The starting design was a 121-residue nanobody directed at a bacterial Ig-like domain-containing protein from Pseudomonas. Nothing here was measured: every structure and every effect on binding is a prediction.

Starting nanobody: EVQLVESGGGVVQPGGSLRLSCAASGFTGSINMMYWYRQAAGIERELIASISSLGRTFYVDSVKGRFTISRDNSENTMYLQMNSLRAEDTGLYYCAAYIWDDLSDDYIEYWGQGTLVTVSS

Target: MRSKNQNLPAPTVQNSQNIELKEISIKDNGSHVSVVVSGLPASTKVTANFKVDTPNHEYDRHVSGTTSGTTPLKLRLDSGWYSQLSGKTATVTYTTDQGTSAALSIKIVD

Predicted complex (target, then binder):
Amino acid sequence: MRSKNQNLPAPTVQNSQNIELKEISIKDNGSHVSVVVSGLPASTKVTANFKVDTPNHEYDRHVSGTTSGTTPLKLRLDSGWYSQLSGKTATVTYTTDQGTSAALSIKIVD
Amino acid sequence: EVQLVESGGGVVQPGGSLRLSCAASGFTGSINMMYWYRQAAGIERELIASISSLGRTFYVDSVKGRFTISRDNSENTMYLQMNSLRAEDTGLYYCAAYIWDDLSDDYIEYWGQGTLVTVSS
Repeated sequence: MRSKNQNLPAPTVQNSQNIELKEISIKDNGSHVSVVVSGLPASTKVTANFKVDTPNHEYDRHVSGTTSGTTPLKLRLDSGWYSQLSGKTATVTYTTDQGTSAALSIKIVD
Repeated sequence: EVQLVESGGGVVQPGGSLRLSCAASGFTGSINMMYWYRQAAGIERELIASISSLGRTFYVDSVKGRFTISRDNSENTMYLQMNSLRAEDTGLYYCAAYIWDDLSDDYIEYWGQGTLVTVSS
């Protein structure tokens, strides 16, 4: 019996002007960035996971929200999350009751 | 109940100094990162400085050389020494911290209610 696995599409990260980022510049994003999740039914609980490969995973963070069904879900990452991570790469996923997304890898720069 | 309480805000002339404090209480876990954010009217809050439990610091360019963040882990208190204040430093200053919570087995982010700094002549 094959279990139903959904490999949900990777999230994107946007700046405060709703522009998709290929990297997170600490200097350019002094307030926050957003993890953006699209294509889910309304009232879906989403937990975004922000992971950085550091000893003991001490910079791993998560944030949750619930979809509206009409606009993408935007989950705020305050700049304190990445301010000391210059030169690191974050792996961003999200989980729902139906599974875990593909990963976004995004570099953090000055 | 976890509380972060800022103090030390006030009205100061350009070129003056203020020292902000953030006292953390109501928890049994350890404090990881501590932050100072600033929110000017009509603008999203922005990070200005952060300090790790081991004392590593970060400053945004606009305050580097003028502001000094420090923490006293034995008192669970963070400080922001603000020198050479400018009109653009006016805003509501929030502290934030990531604190380990044994019940949830997770770091939880807590925010203070802010202390107002006004730099005007």

Residues are numbered sequentially along each chain, not by an antibody scheme. The nanobody used its framework as well as its CDR loops. Its Y35, Y37, L47, S50 and F58 gathered around the target's helical residues S79, G80 and S83. Framework residues E44, R45 and D61 formed salt bridges with target R76, D78 and K27, respectively. From CDR1 and CDR3, N32 and Y98 met target R61, while D106 reached target H62.

This design was the first template, meaning the best design so far, on which each trial was built and against which it was judged.

## Trial 1: D106T

Swapped into the template, D106T did not appreciably alter predicted binding. The CDR3 aspartate had hydrogen-bonded to H62 on a target strand, and threonine rested against that histidine instead. Apparently neither the charge nor that bond was essential. The template kept D106.

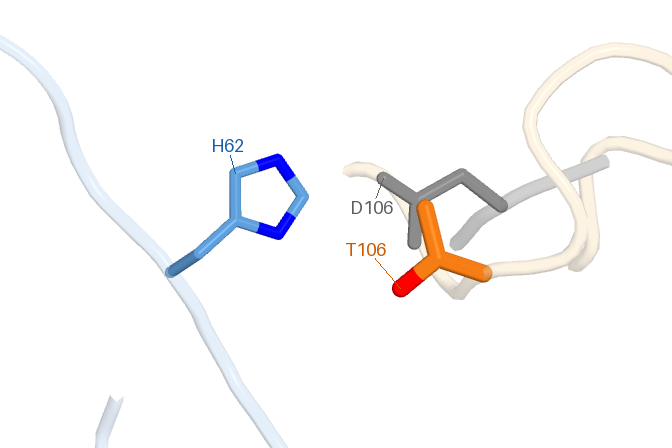
D106T beside target H62, with the old side chain in gray, the new one in orange and the target in blue. Dashes in these pictures mark polar contacts in a single prediction; the description keeps to bonds found in a majority of the models.

## Trial 2: Y35Q

The predicted effect of Y35Q on binding was strongly detrimental. This CDR1 tyrosine had lain against target G80 and hydrogen-bonded to its backbone. With glutamine, the nanobody could not be placed reliably. Glycine leaves the backbone exposed, and a broad ring plausibly covered that surface better than a flexible amide could.

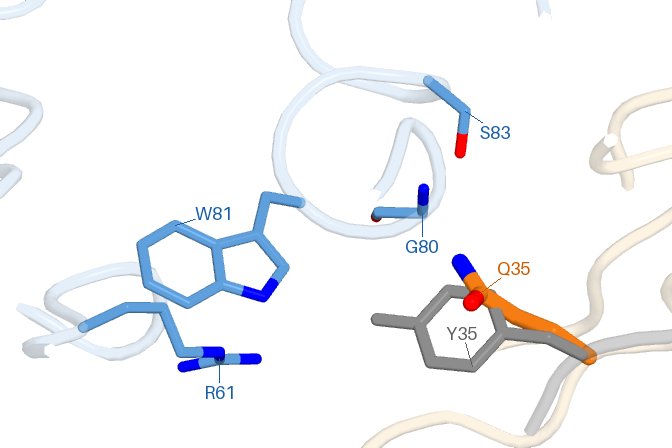
Y35Q laid onto the template's pose, near target R61, G80, W81 and S83.

## Trial 3: N32R

The N32R mutation was predicted to help binding. Asparagine in this CDR1 position had hydrogen-bonded to target R61, whereas arginine lay against E58 in a target loop. A positive side chain probably suited that acidic neighbor, although no salt bridge appeared. Binder Y37 lost its contact with target D78. R32 entered the template.

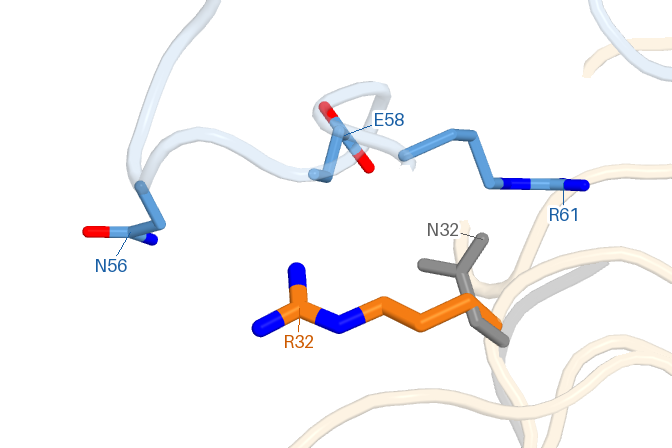
N32R with target N56, E58 and R61.

## Trial 4: M33Q

For M33Q, the computed effect was favorable for binding. Methionine, also in CDR1, had touched target Y59 and Q84. Glutamine stayed against Y59 and hydrogen-bonded to target E58 and R61, while binder S53 gained a bond to E58. An amide both donates and accepts hydrogen bonds, which likely suited a site between opposite charges. The template now carried N32R/M33Q.

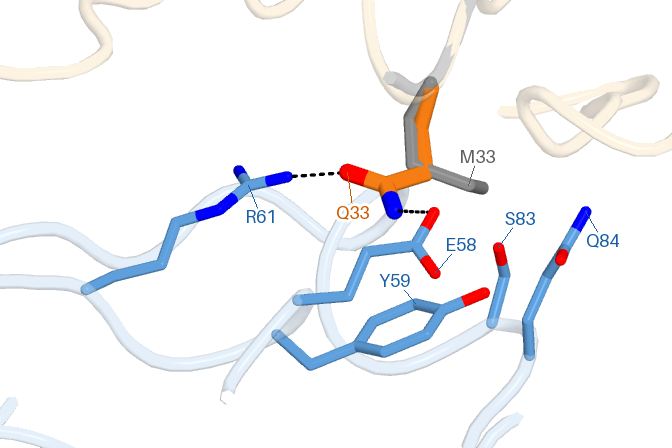
M33Q among target E58, Y59, R61, S83 and Q84.

## Trial 5: D106N

Introduced into this template, D106N severely impaired predicted binding. Yet asparagine, like aspartate, touched target H62 and hydrogen-bonded to it. Elsewhere, binder Y37 regained contact with target D78, and binder E44 stopped packing against target S31. These small differences did not explain so large a loss, and D106 stayed.

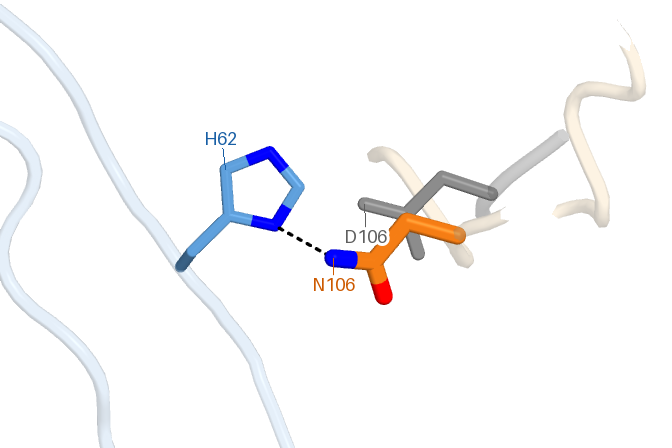
D106N next to target H62.

## Trial 6: Q33R

The modelled effect of Q33R on binding was very unfavorable. Arginine formed a salt bridge with target E58 and hydrogen bonds to its backbone and to Y59, but gave up glutamine's bond to target R61. Binder L47, S50 and S53 also lost hydrogen bonds to target G30, S83 and E58, despite some new contacts elsewhere. The longer, charged side chain may have unsettled the wider fit.

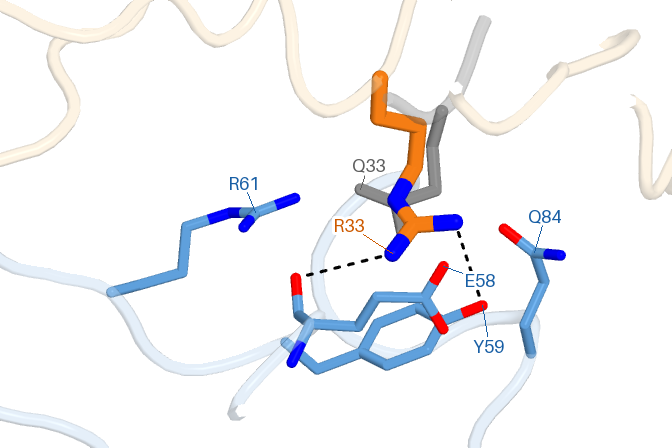
Q33R with target E58, Y59, R61 and Q84.

## Trial 7: Q33P

The Q33P mutation was expected to hurt binding badly. Proline leaned on target E58 and Y59, but its ring could not reproduce glutamine's hydrogen bonds to E58 and R61. Losing them was a likely cause, and proline may also have constrained CDR1.

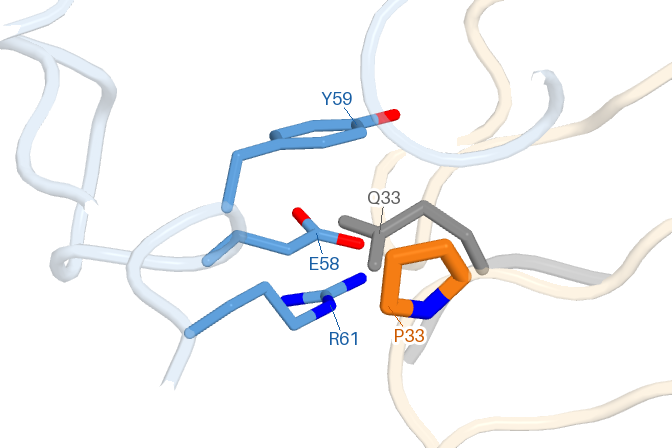
Q33P beside target E58, Y59 and R61.

## Trial 8: S50N

With S50N, the prediction was unfavorable for binding. The CDR2 serine had hydrogen-bonded to target S83 and Q84. Asparagine kept both partners and added packing against Q84, but binder E44 and D106 no longer packed against target S31 and H62. Perhaps serine already filled the space, and a larger group nudged the nanobody aside. S50 was retained.

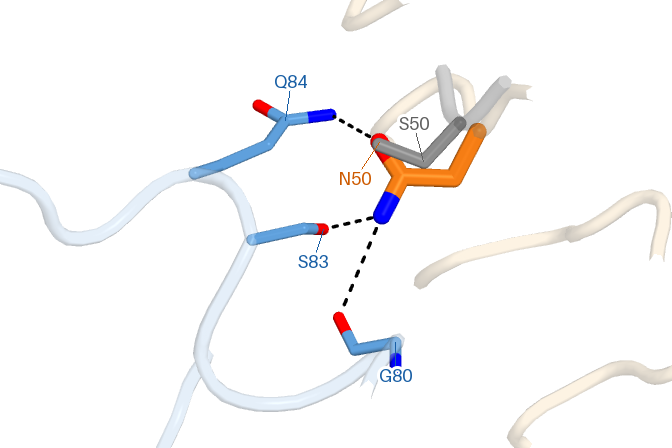
S50N near target G80, S83 and Q84.

## Trial 9: D106Q

Placed in the template, D106Q weakened predicted binding. Glutamine, longer than aspartate and uncharged, preserved both the hydrogen bond and the packing with target H62, while binder E44 lost its packing against target S31. Charge alone was a poor explanation, since neutral threonine had been tolerated in the starting design. The cause remained unclear.

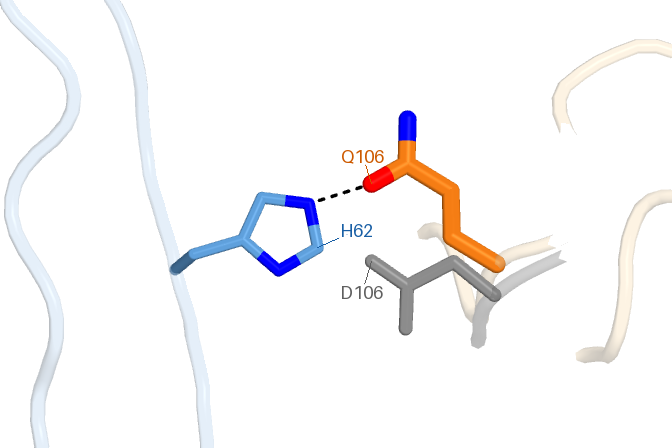
D106Q alongside target H62.

## Trial 10: Q33D

The computed effect of Q33D on binding was detrimental. Aspartate touched and hydrogen-bonded to target Y59, but lacked glutamine's bonds to E58 and R61. Binder R32 and S53 also lost contacts with target E58. This suggested that the shorter, negative side chain repelled a glutamate on which several binder residues relied.

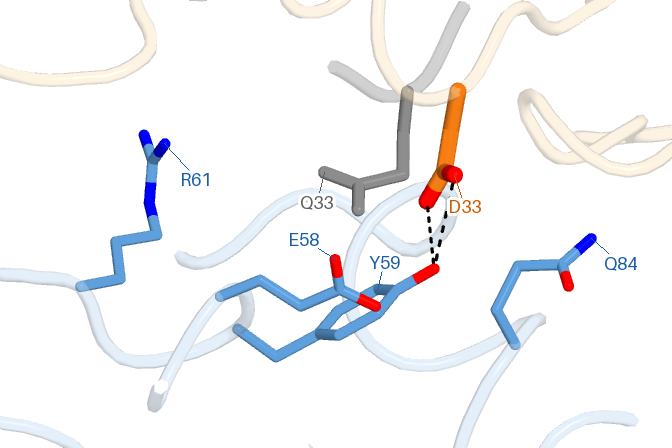
Q33D among target E58, Y59, R61 and Q84.

## Trial 11: D106L

The D106L mutation hurt modelled binding. Leucine still lay against target H62 but had no polar group to bond with it. Binder R32 and Q33 gained hydrogen bonds to the target's backbone, whereas framework L47 lost its backbone bond to target G30 and its contact with S79. The cost may therefore have arisen partly away from the mutation.

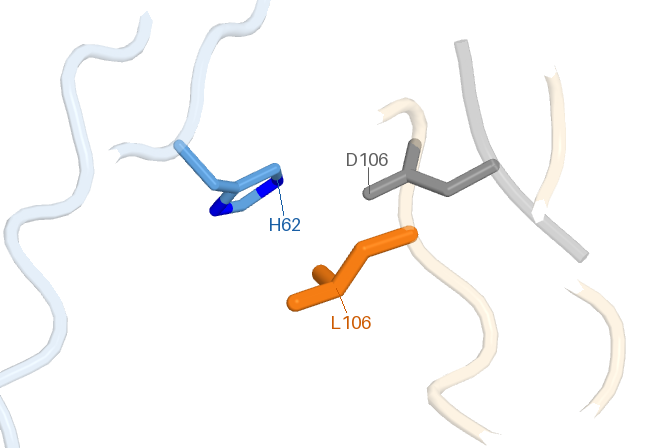
D106L with target H62.

## Trial 12: Y35F/R56Y/D106K/E109R

For Y35F/R56Y/D106K/E109R, the predicted effect on binding was highly unfavorable. In the template, Y35 hydrogen-bonded to target R61, R56 to Q84 and D106 to H62, while E109 sat near the like-charged target D78. The variant had no dependable placement, so its contacts could not be read. Removing the tyrosine hydroxyl might have mattered, but no single mutation could be blamed.

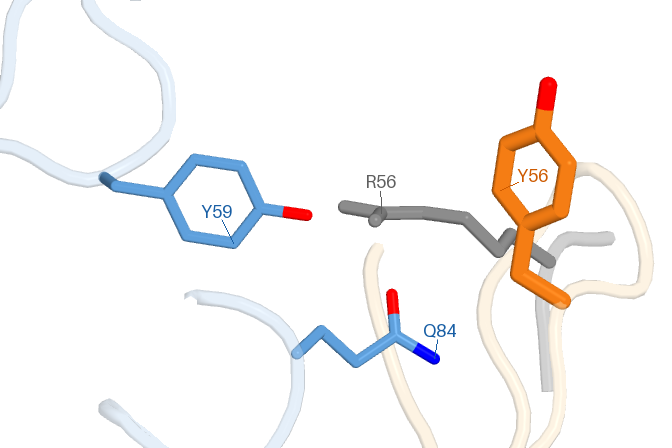
R56Y, one mutation of this set, with target Y59 and Q84.

## Trial 13: R32Y/Y35R/S53R/R56Q

Swapped into the template together, R32Y/Y35R/S53R/R56Q greatly reduced predicted binding. The nanobody shifted, with R35 forming a salt bridge to target D78 and contacting G80 and W81. Binder Y32 and R53 only grazed target E58, to which their predecessors had hydrogen-bonded, and Q56 let go of target Q84. Binder Q33 also lost its bonds to E58 and R61. The new salt bridge seemingly could not offset these combined losses.

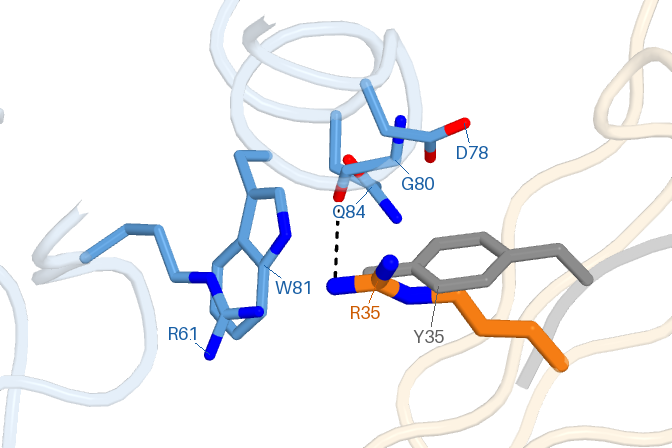
Y35R among target R61, D78, G80, W81 and Q84.

## Trial 14: R32N/Q33M/D105G/I108R

The expected effect of R32N/Q33M/D105G/I108R on binding was sharply negative. Binder N32 kept arginine's contacts with target E58, but M33 packed against target Y59 and Q84 without glutamine's hydrogen bonds. The salt bridge from binder D61 to target K27 also disappeared. CDR3 positions 105 and 108 made no lasting target contact before or after. Undoing both earlier gains was a plausible cause, though indirect CDR3 effects could not be excluded.

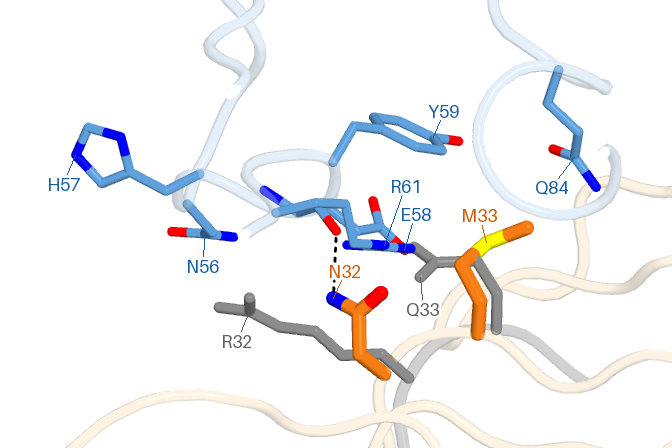
R32N/Q33M with target N56, H57, E58, Y59, R61 and Q84.

## Trial 15: Q33V

The Q33V mutation was predicted to harm binding severely. Valine, like proline, touched target E58 and Y59 without replacing glutamine's hydrogen bonds. Framework E44 and E46 also lost contacts along target G30 to H32. Nonpolar contact alone again appeared to be a poor substitute for the amide.

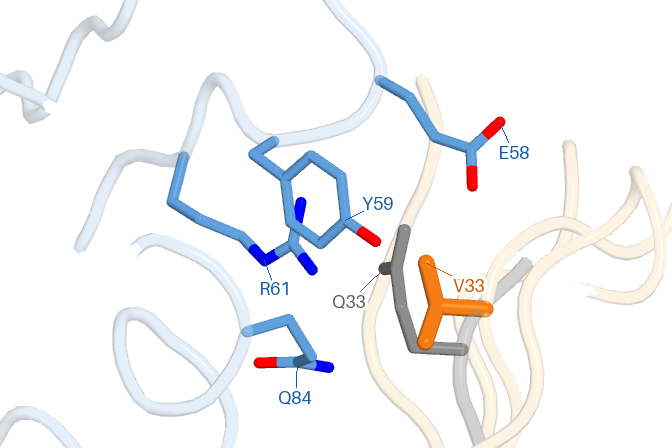
Q33V near target E58, Y59, R61 and Q84.

## Trial 16: F58I

F58I came out as strongly unfavorable for computed binding. The CDR2 phenylalanine had rested on target I26 and S83, both in helices. Isoleucine touched Q84 instead, and binder D61 lost its salt bridge to target K27. The shorter, branched side chain probably could not span the same surface, despite being hydrophobic. The template remained N32R/M33Q.

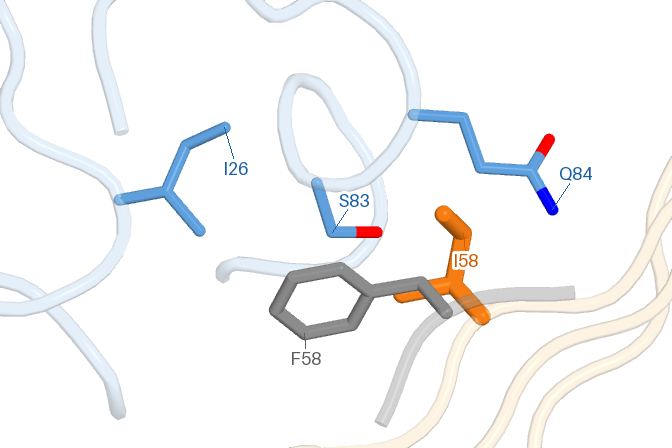
F58I with target I26, S83 and Q84.

## Trial 17: S53R/Y98L/D106N/Y107S

Added to the template, S53R/Y98L/D106N/Y107S boosted predicted binding. In CDR2, R53 replaced serine's hydrogen bond to target E58 with packing and a salt bridge. In CDR3, L98 stayed against target R61 but lacked tyrosine's bond to the D60 backbone. N106 bonded to the backbone of target H62, and S107 brushed target D60 and R61, where tyrosine had made no stable contact. Binder Q33 lost its bond to target R61, and binder D61 its salt bridge to K27.

The new charge pair was an appealing explanation, but no trial isolated it. D106N had done much harm alone, so its effect evidently depended on the accompanying mutations or was outweighed by them. All four were carried forward.

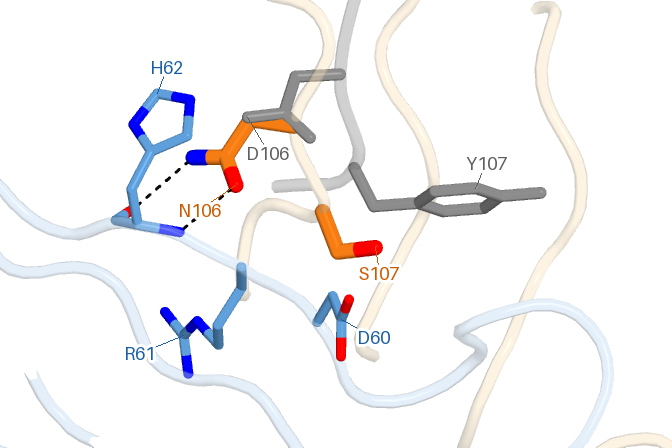
D106N/Y107S beside target D60, R61 and H62.

## The final design

The overall best design carried N32R/M33Q/S53R/Y98L/D106N/Y107S. It was predicted to bind far better than the start, with a confidently modelled interface.

Final nanobody: EVQLVESGGGVVQPGGSLRLSCAASGFTGSIRQMYWYRQAAGIERELIASISRLGRTFYVDSVKGRFTISRDNSENTMYLQMNSLRAEDTGLYYCAALIWDDLSDNSIEYWGQGTLVTVSS

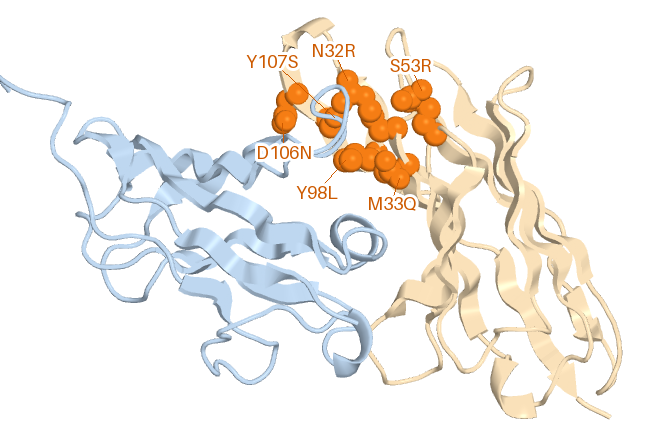
The whole final complex, with the target in pale blue, the binder in pale orange and side chains that differ from the start as orange spheres.

Around target E58 and Y59, the predictions favored positive and polar binder side chains: arginine at 32, glutamine at 33 and, less certainly, arginine at 53. Glutamine at 33 outperformed methionine, arginine, proline, aspartate and valine, suggesting a need for a neutral hydrogen-bonding group of the right reach.

Against the target's helical residues, they favored tyrosine at 35 over G80, phenylalanine at 58 across I26 and S83, and a small serine at 50 beside S83 and Q84. Framework Y37, E44, L47 and W111 also carried the final interface, though none was varied. Near target R61 and H62, leucine at 98 and asparagine at 106 succeeded only as part of a set. Taken singly, position 106 favored aspartate or threonine over asparagine, glutamine or leucine.

The predictions argued against removing the rings at 35 and 58, enlarging 50, or trading away the amide at 33, even for a salt bridge.